Biochemist: The target is a thiol-disulfide isomerase and thioredoxin from Halieaceae, possibly just one domain of it.

Target sequence: MAQPILYSTPACHLCELAEGLLLEAARATVPGLVWRVVDISGDDALFERYGERIPVLCFASGAELDWPFTGEELHRALRREGLCQGPG

Starting 91-residue minibinder: SAESMFDSIINMLKNDPDLKDDETGIFLFRLMKLLKRKWKRQSAKIVIQRLKKVKVHLTAWKERNPELASKVDELIKKVDDLIKEVEREAQ

Predicted complex (target, then binder):
């Protein structure tokens, strides 16, 4: 249950871009990376908290990464959160 | 006024027959209503930052839905005018 959560909505094209970066990370640089996607549109409290900010990647630590972010920024955040294999 | 410009965007998203049932249009309608509700309680810098993000959503919508381009361009112009009005009212 330590998976990051991508707060999003299906109608959000920026959210598609953010998930694209996650998919590329999972394919190339962080094999085995998994995450959950949470649709904020069905929850008024989530929409209030995240609607202005989506896409937002929230880690188990509680740290959040708001769009815009690059693939490089994503990778640094994943490393900081212990989701990457270390050297070796 | 900034309030009337918020309303112009919201009403177009709510009522336009090509936009009102589109999932992106519905998301943006909800987002614009949230921004309108909060804008006087936030600094102009924050409001403008959020409105610029709305423009990014609109630009992506247009790129993926060329049949809507002229209507989405109209919304982009309305958001630009709103940004200018928020800047003016903050001075």
């Amino acid at each position: 249950m330590a998976q990051p959560i991508l707060y999003s909505t299906p109608a959000c094209h920026l959210c598609e871009l953010a998930e694209g970066l996650l998919l590329e990370a999972a394919r190339a640089t962080v094999p085995g990376l998994v995450w959950r996607v949470v649709d904020i549109s069905g929850d008024d409290a989530l929409f209030e908290r995240y609607g202005e900010r989506i896409p937002v990647l929230c880690f188990a630590s509680g740290a959040e990464l708001d769009w815009p972010f690059t693939g490089e920024e994503l990778h640094r955040a994943l490393r900081r959160e212990g989701l990457c294999q270390g050297p070796g | 006024s900034a309030e009337s410009m918020f309303d112009s965007i919201i009403n177009m998203l709510k009522n336009d027959p090509d936009l009102k049932d589109d999932e992106t249009g519905i998301f943006l309608f909800r987002l614009m209503k949230l921004l309108k509700r909060k804008w006087k309680r936030q600094s102009a810098k924050i409001v403008i930052q959020r409105l610029k993000k709305v423009k990014v959503h609109l630009t992506a919508w247009k790129e993926r839905n060329p049949e809507l381009a002229s209507k989405v361009d109209e919304l982009i112009k309305k958001v630009d005018d709103l940004i200018k009005e928020v800047e003016r009212e903050a001075q």

How does the binder sit?

Structural biologist: Its second helix lies against the target's F47, E48 and E52, and its third runs past the target's H13 and L14. All structures and outcomes here are computed predictions, with no binding measured.

Biochemist: Binder L35 packs against target E52. Is predicted binding preserved with L35->M?

Structural biologist: Preserved and improved, so this becomes the working design. Methionine also touches E52, while binder K38 loses its salt bridge to target E48. The contacts don't explain the gain, though a flexible, nonpolar chain may fit better.

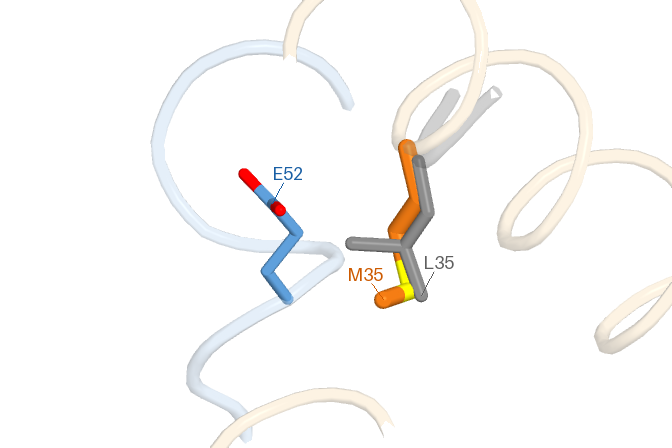
L35->M beside target E52, with the old side chain gray, the new one orange and target residues blue. Each close-up shows one of several predicted models, with close polar atoms joined by dashes; a bond that most other predictions lack is treated as absent in the text.

Biochemist: Binder L31 also rests on target E52. Does L31->I improve the modelled fit?

Structural biologist: No, predicted binding worsens, so leucine stays. Isoleucine adds target G51, and neighboring binder residues gain contacts too. Its branch near the backbone may suit this helix poorly.

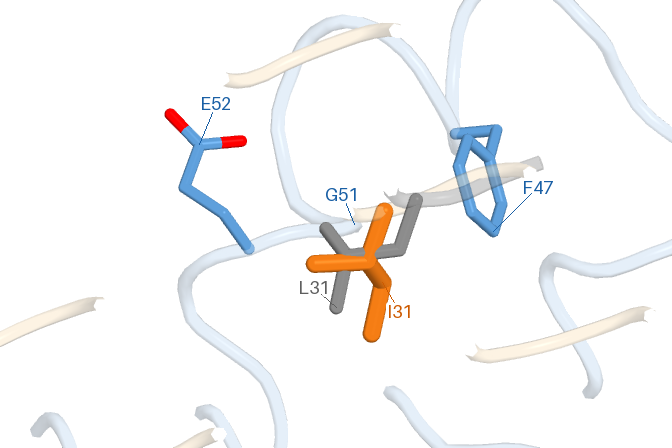
L31->I with target F47, G51 and E52.

Biochemist: Binder R30 forms a salt bridge with target D44, hydrogen-bonds to the S41 backbone and packs on F47. Would R30->Q bind better or worse in the prediction?

Structural biologist: Neither; about the same, and arginine remains. Glutamine keeps only F47, so the other links seem dispensable with this polar replacement.

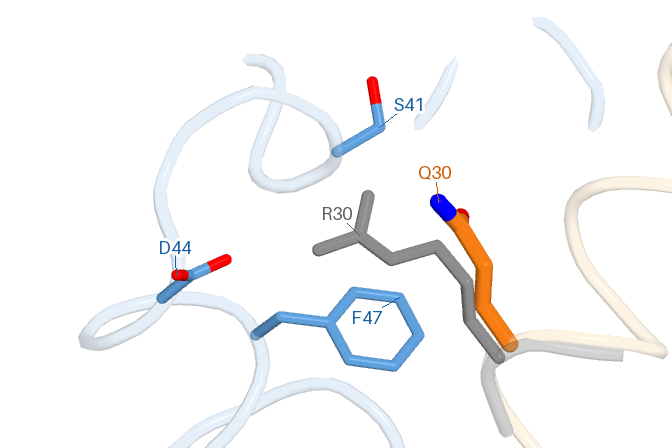
R30->Q with target S41, D44 and F47.

Biochemist: Binder E23 grazes target P10 and A11. Does E23->R loosen the predicted hold?

Structural biologist: No, the modelled hold is unaffected, and the swap isn't kept. Arginine skims the same loop, probably too lightly for charge to matter.

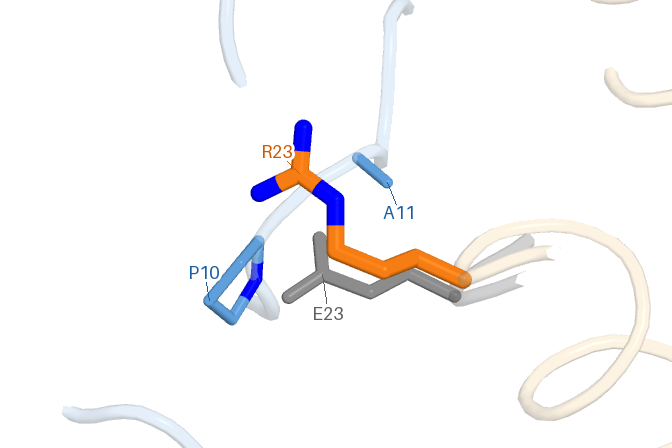
E23->R with target P10 and A11.

Biochemist: Binder A60 touches target H13. Is predicted binding better with A60->F?

Structural biologist: Yes, better, and it joins the working design. The ring reaches target L14 and L17 as well as H13. Covering those leucines may help in this particular setting.

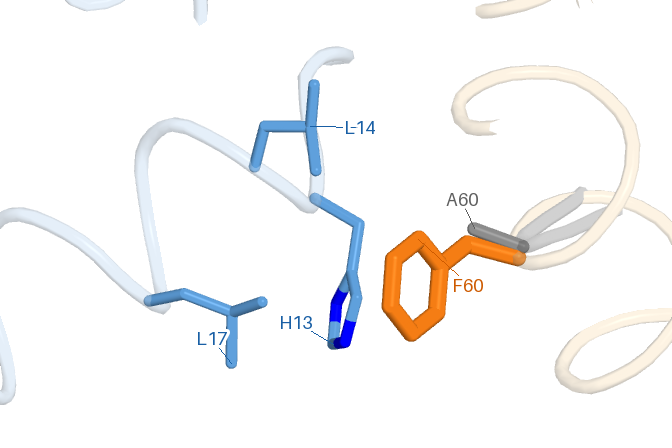
A60->F with target H13, L14 and L17.

Biochemist: Binder V56 packs on target L14. True or false: V56->E would cost some predicted binding.

Structural biologist: False; it's retained at about the same level, and valine stays. Glutamate still touches L14, perhaps through its carbon stem, and binder K53 gains packing on target W67.

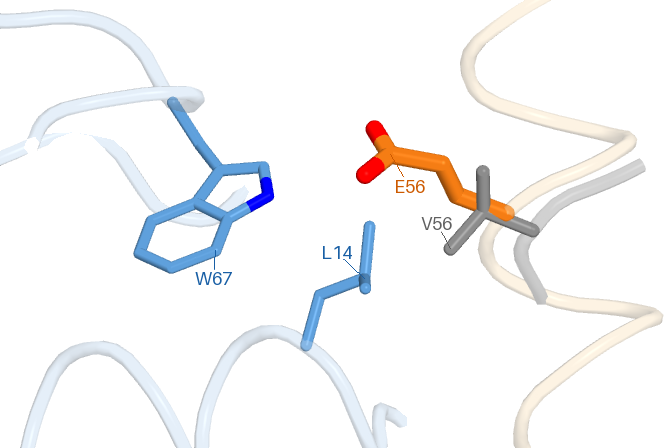
V56->E with target L14 and W67.

Biochemist: Binder R30 still engages target S41, D44 and F47. Is computed binding preserved with R30->L?

Structural biologist: No, it's reduced, so we keep arginine. Leucine retains only F47, as glutamine did, so lost contacts alone can't explain it. A nonpolar group may be unwelcome near D44.

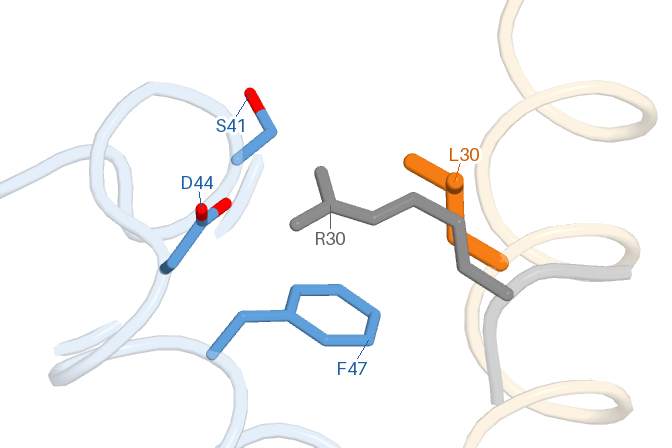
R30->L with target S41, D44 and F47.

Biochemist: Binder H57 leans on target L14. Does H57->N improve predicted complementarity?

Structural biologist: Yes, predicted binding improves, and the working design takes it. Asparagine trades that packing for hydrogen bonds to the target backbone at A11 and H13, which its short amide seems well placed to reach. Binder L34 also gains target G51, and binder K38 regains its E48 salt bridge and bonds to that residue's backbone.

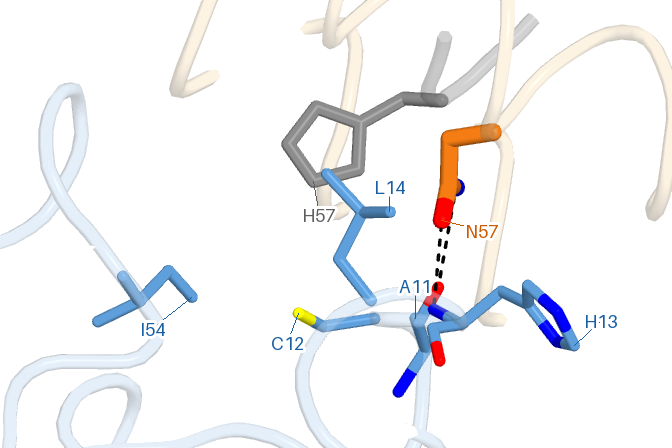
H57->N with target A11, C12, H13, L14 and I54.

Biochemist: Binder L31 still sits on target E52. In this updated design, would L31->I be predicted to bind better or worse?

Structural biologist: Far worse, so leucine remains. Isoleucine touches target F47 and G51 instead of E52. Binder F27 gains target C12, but binder K53 loses its bond to the target's I54 backbone. The altered branching may shift how the helices sit.

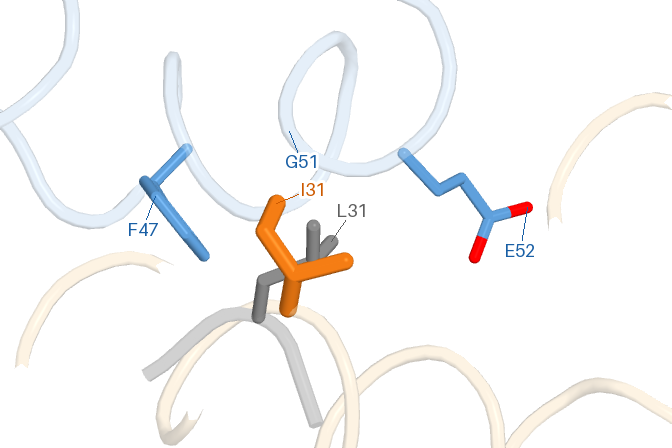
L31->I with target F47, G51 and E52.

Biochemist: Binder Q42, in a loop, hydrogen-bonds to target E52. Does Q42->H weaken the modelled grip?

Structural biologist: No, the predicted grip is about the same, and glutamine stays. Histidine only brushes E52, suggesting that bond contributes little.

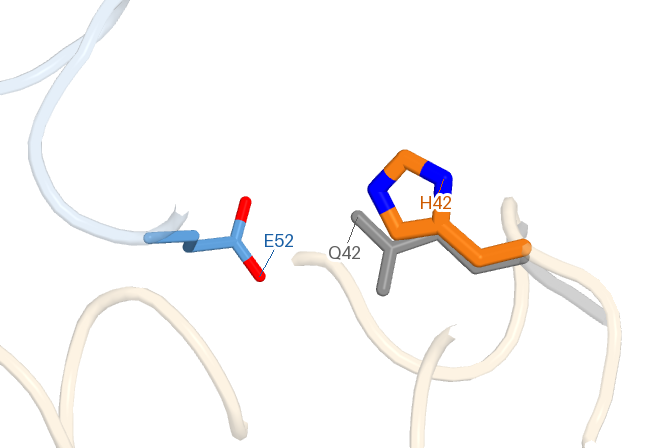
Q42->H beside target E52.

Biochemist: Back at binder R30, against target S41, D44 and F47, is predicted binding better with R30->M?

Structural biologist: No, worse, so it's set aside. Methionine keeps F47 alone. Length and flexibility apparently can't replace a polar tip.

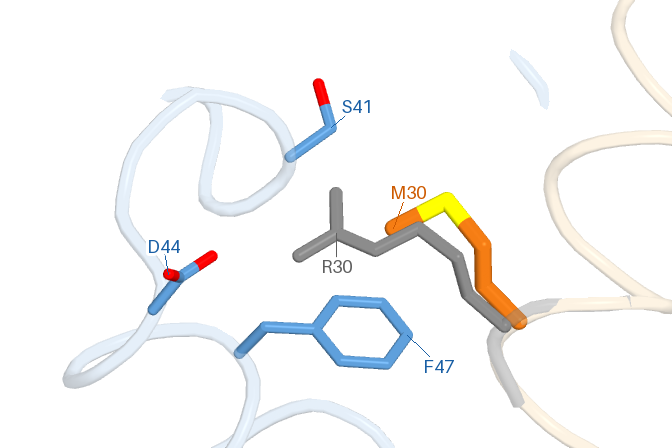
R30->M with target S41, D44 and F47.

Biochemist: Binder F60 now packs only on target H13. True or false: F60->S would cost predicted binding.

Structural biologist: False; it's essentially retained, and phenylalanine stays. Serine touches H13 too. With the ring's leucine contacts already gone, bulk seems unnecessary in this version.

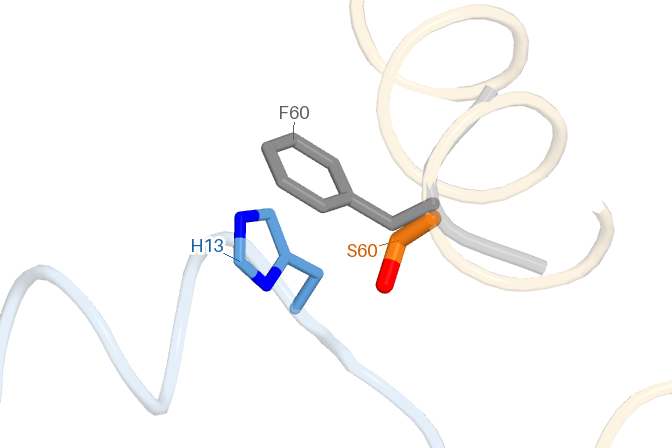
F60->S beside target H13.

Biochemist: Binder L34 nestles against target F47, G51 and E52. Is predicted binding preserved with L34->F?

Structural biologist: No, it's sharply reduced, and we keep leucine. The ring touches F47, E48 and E52 but loses G51. Binder R37 loses its salt bridge to target E48, and binder K38 and K53 lose bonds to the target backbone at E48 and E52, respectively. The ring is probably too bulky.

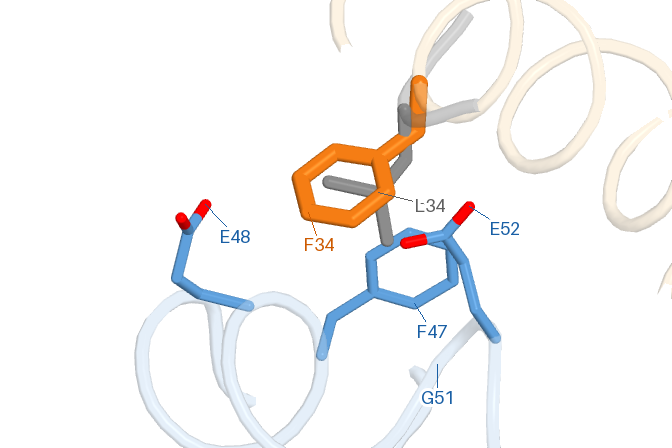
L34->F with target F47, E48, G51 and E52.

Biochemist: Binder R50 packs on target E52 and forms a salt bridge with it, but lies near the target's positively charged R53. Does R50->N improve the modelled fit?

Structural biologist: No, predicted binding worsens, so arginine stays. Asparagine offers E52 just a hydrogen bond. The lost charge pairing and packing likely outweigh any relief from repulsion.

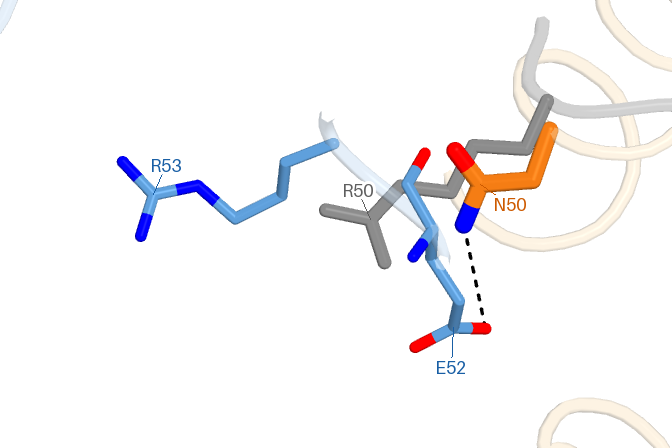
R50->N with target E52 and R53.

Biochemist: With binder R30 contacting target S41, D44 and F47, would R30->V be expected to bind better or worse?

Structural biologist: Far worse, and it's dropped. Valine keeps only F47, and binder L34 loses target G51. Being nonpolar, short and branched near the backbone may all count against it.

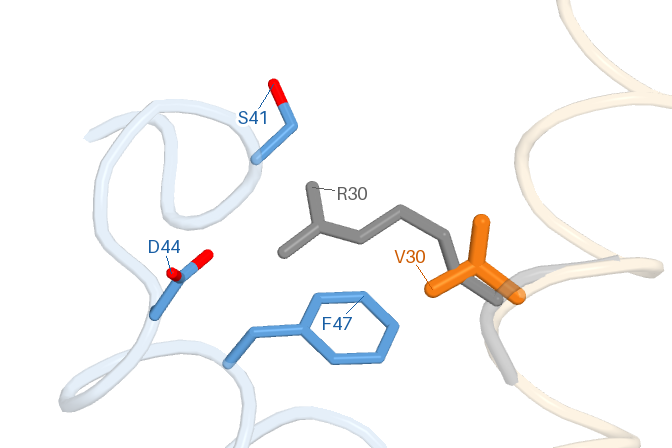
R30->V with target S41, D44 and F47.

Biochemist: Binder K53 packs on target L14 and hydrogen-bonds to the target backbone at E52, R53 and I54. Does K53->R reduce the predicted hold?

Structural biologist: Yes, the modelled hold is reduced, so lysine remains. Arginine keeps those contacts except the E52 bond. Binder V56 also loses target L14, and binder R64 its hydrogen bond to target H13. Lysine's compact tip probably fits this backbone cluster better.

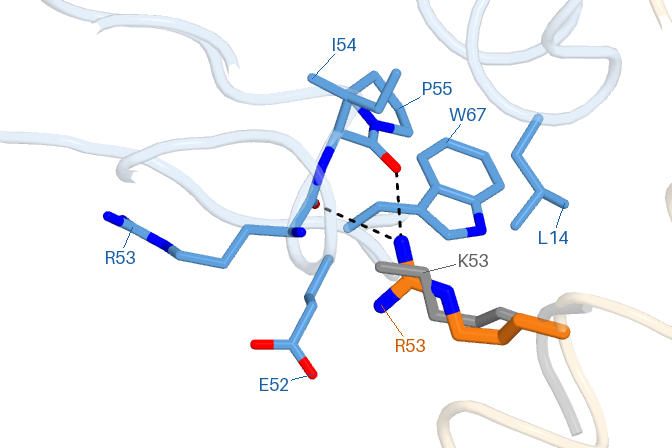
K53->R with target L14, E52, R53, I54, P55 and W67.

Biochemist: Binder M35 packs on target E52. Is computed binding better with M35->Q?

Structural biologist: No, worse, so methionine stays. Glutamine still touches E52, and binder R50 no longer lies near target R53, so the contacts don't explain the loss. E52's carbon stem may prefer a nonpolar neighbor.

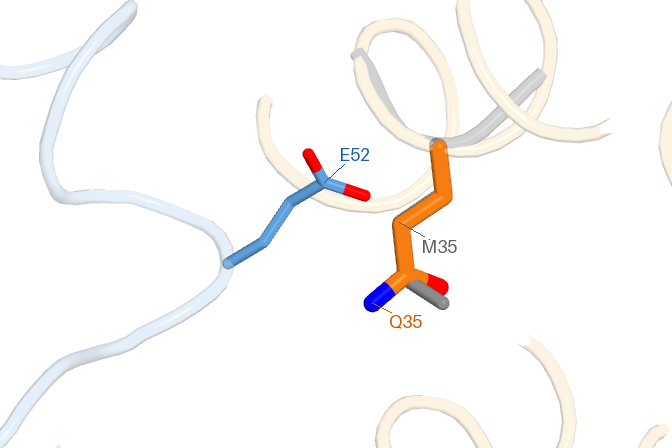
M35->Q beside target E52.

Biochemist: Binder L34 again, on target F47, G51 and E52. True or false: L34->R would cost predicted binding.

Structural biologist: True, the predicted loss is large, and leucine stays. No reliable bound arrangement emerges, so I can't describe new contacts. A long, charged chain probably can't fit this snug spot, despite the nearby glutamates.

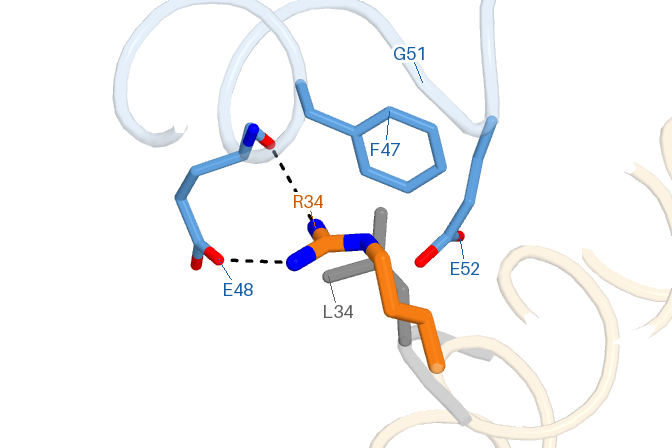
L34->R with target F47, E48, G51 and E52.

Biochemist: Which design comes out best overall?

Structural biologist: The one carrying L35->M + A60->F + H57->N. It's predicted to bind far better than the start, with a confidently modelled interface.

Final sequence: SAESMFDSIINMLKNDPDLKDDETGIFLFRLMKLMKRKWKRQSAKIVIQRLKKVKVNLTFWKERNPELASKVDELIKKVDDLIKEVEREAQ

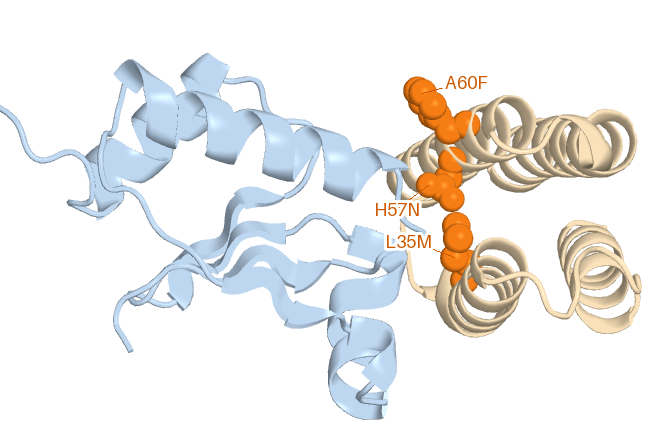
The final complex, with the target pale blue, the binder pale orange and side chains that differ from the start as orange spheres.

Biochemist: So what does this target want from a binder?

Structural biologist: On the binder's second helix, the predictions favor leucine at 31 and 34 and methionine at 35, covering the target's F47, G51 and E52 between them. Position 30 favors a long polar side chain, arginine or glutamine, near target D44. Binder F27 packs around target F47 and I54, and binder R37 and K38 pair with target E48, though none of the three is swapped here.

On the third helix, they favor arginine at 50 for target E52, and lysine at 53 and asparagine at 57 for hydrogen bonds to the target's backbone. Binder positions 23, 42 and 56 tolerate the swaps tried, as does 60 once N57 is present.

They disfavor isoleucine at 31, a ring or arginine at 34, nonpolar replacements at 30, glutamine at 35, asparagine at 50 and arginine at 53. In these predictions, the shape of a side chain can matter even when its charge or greasiness is conserved.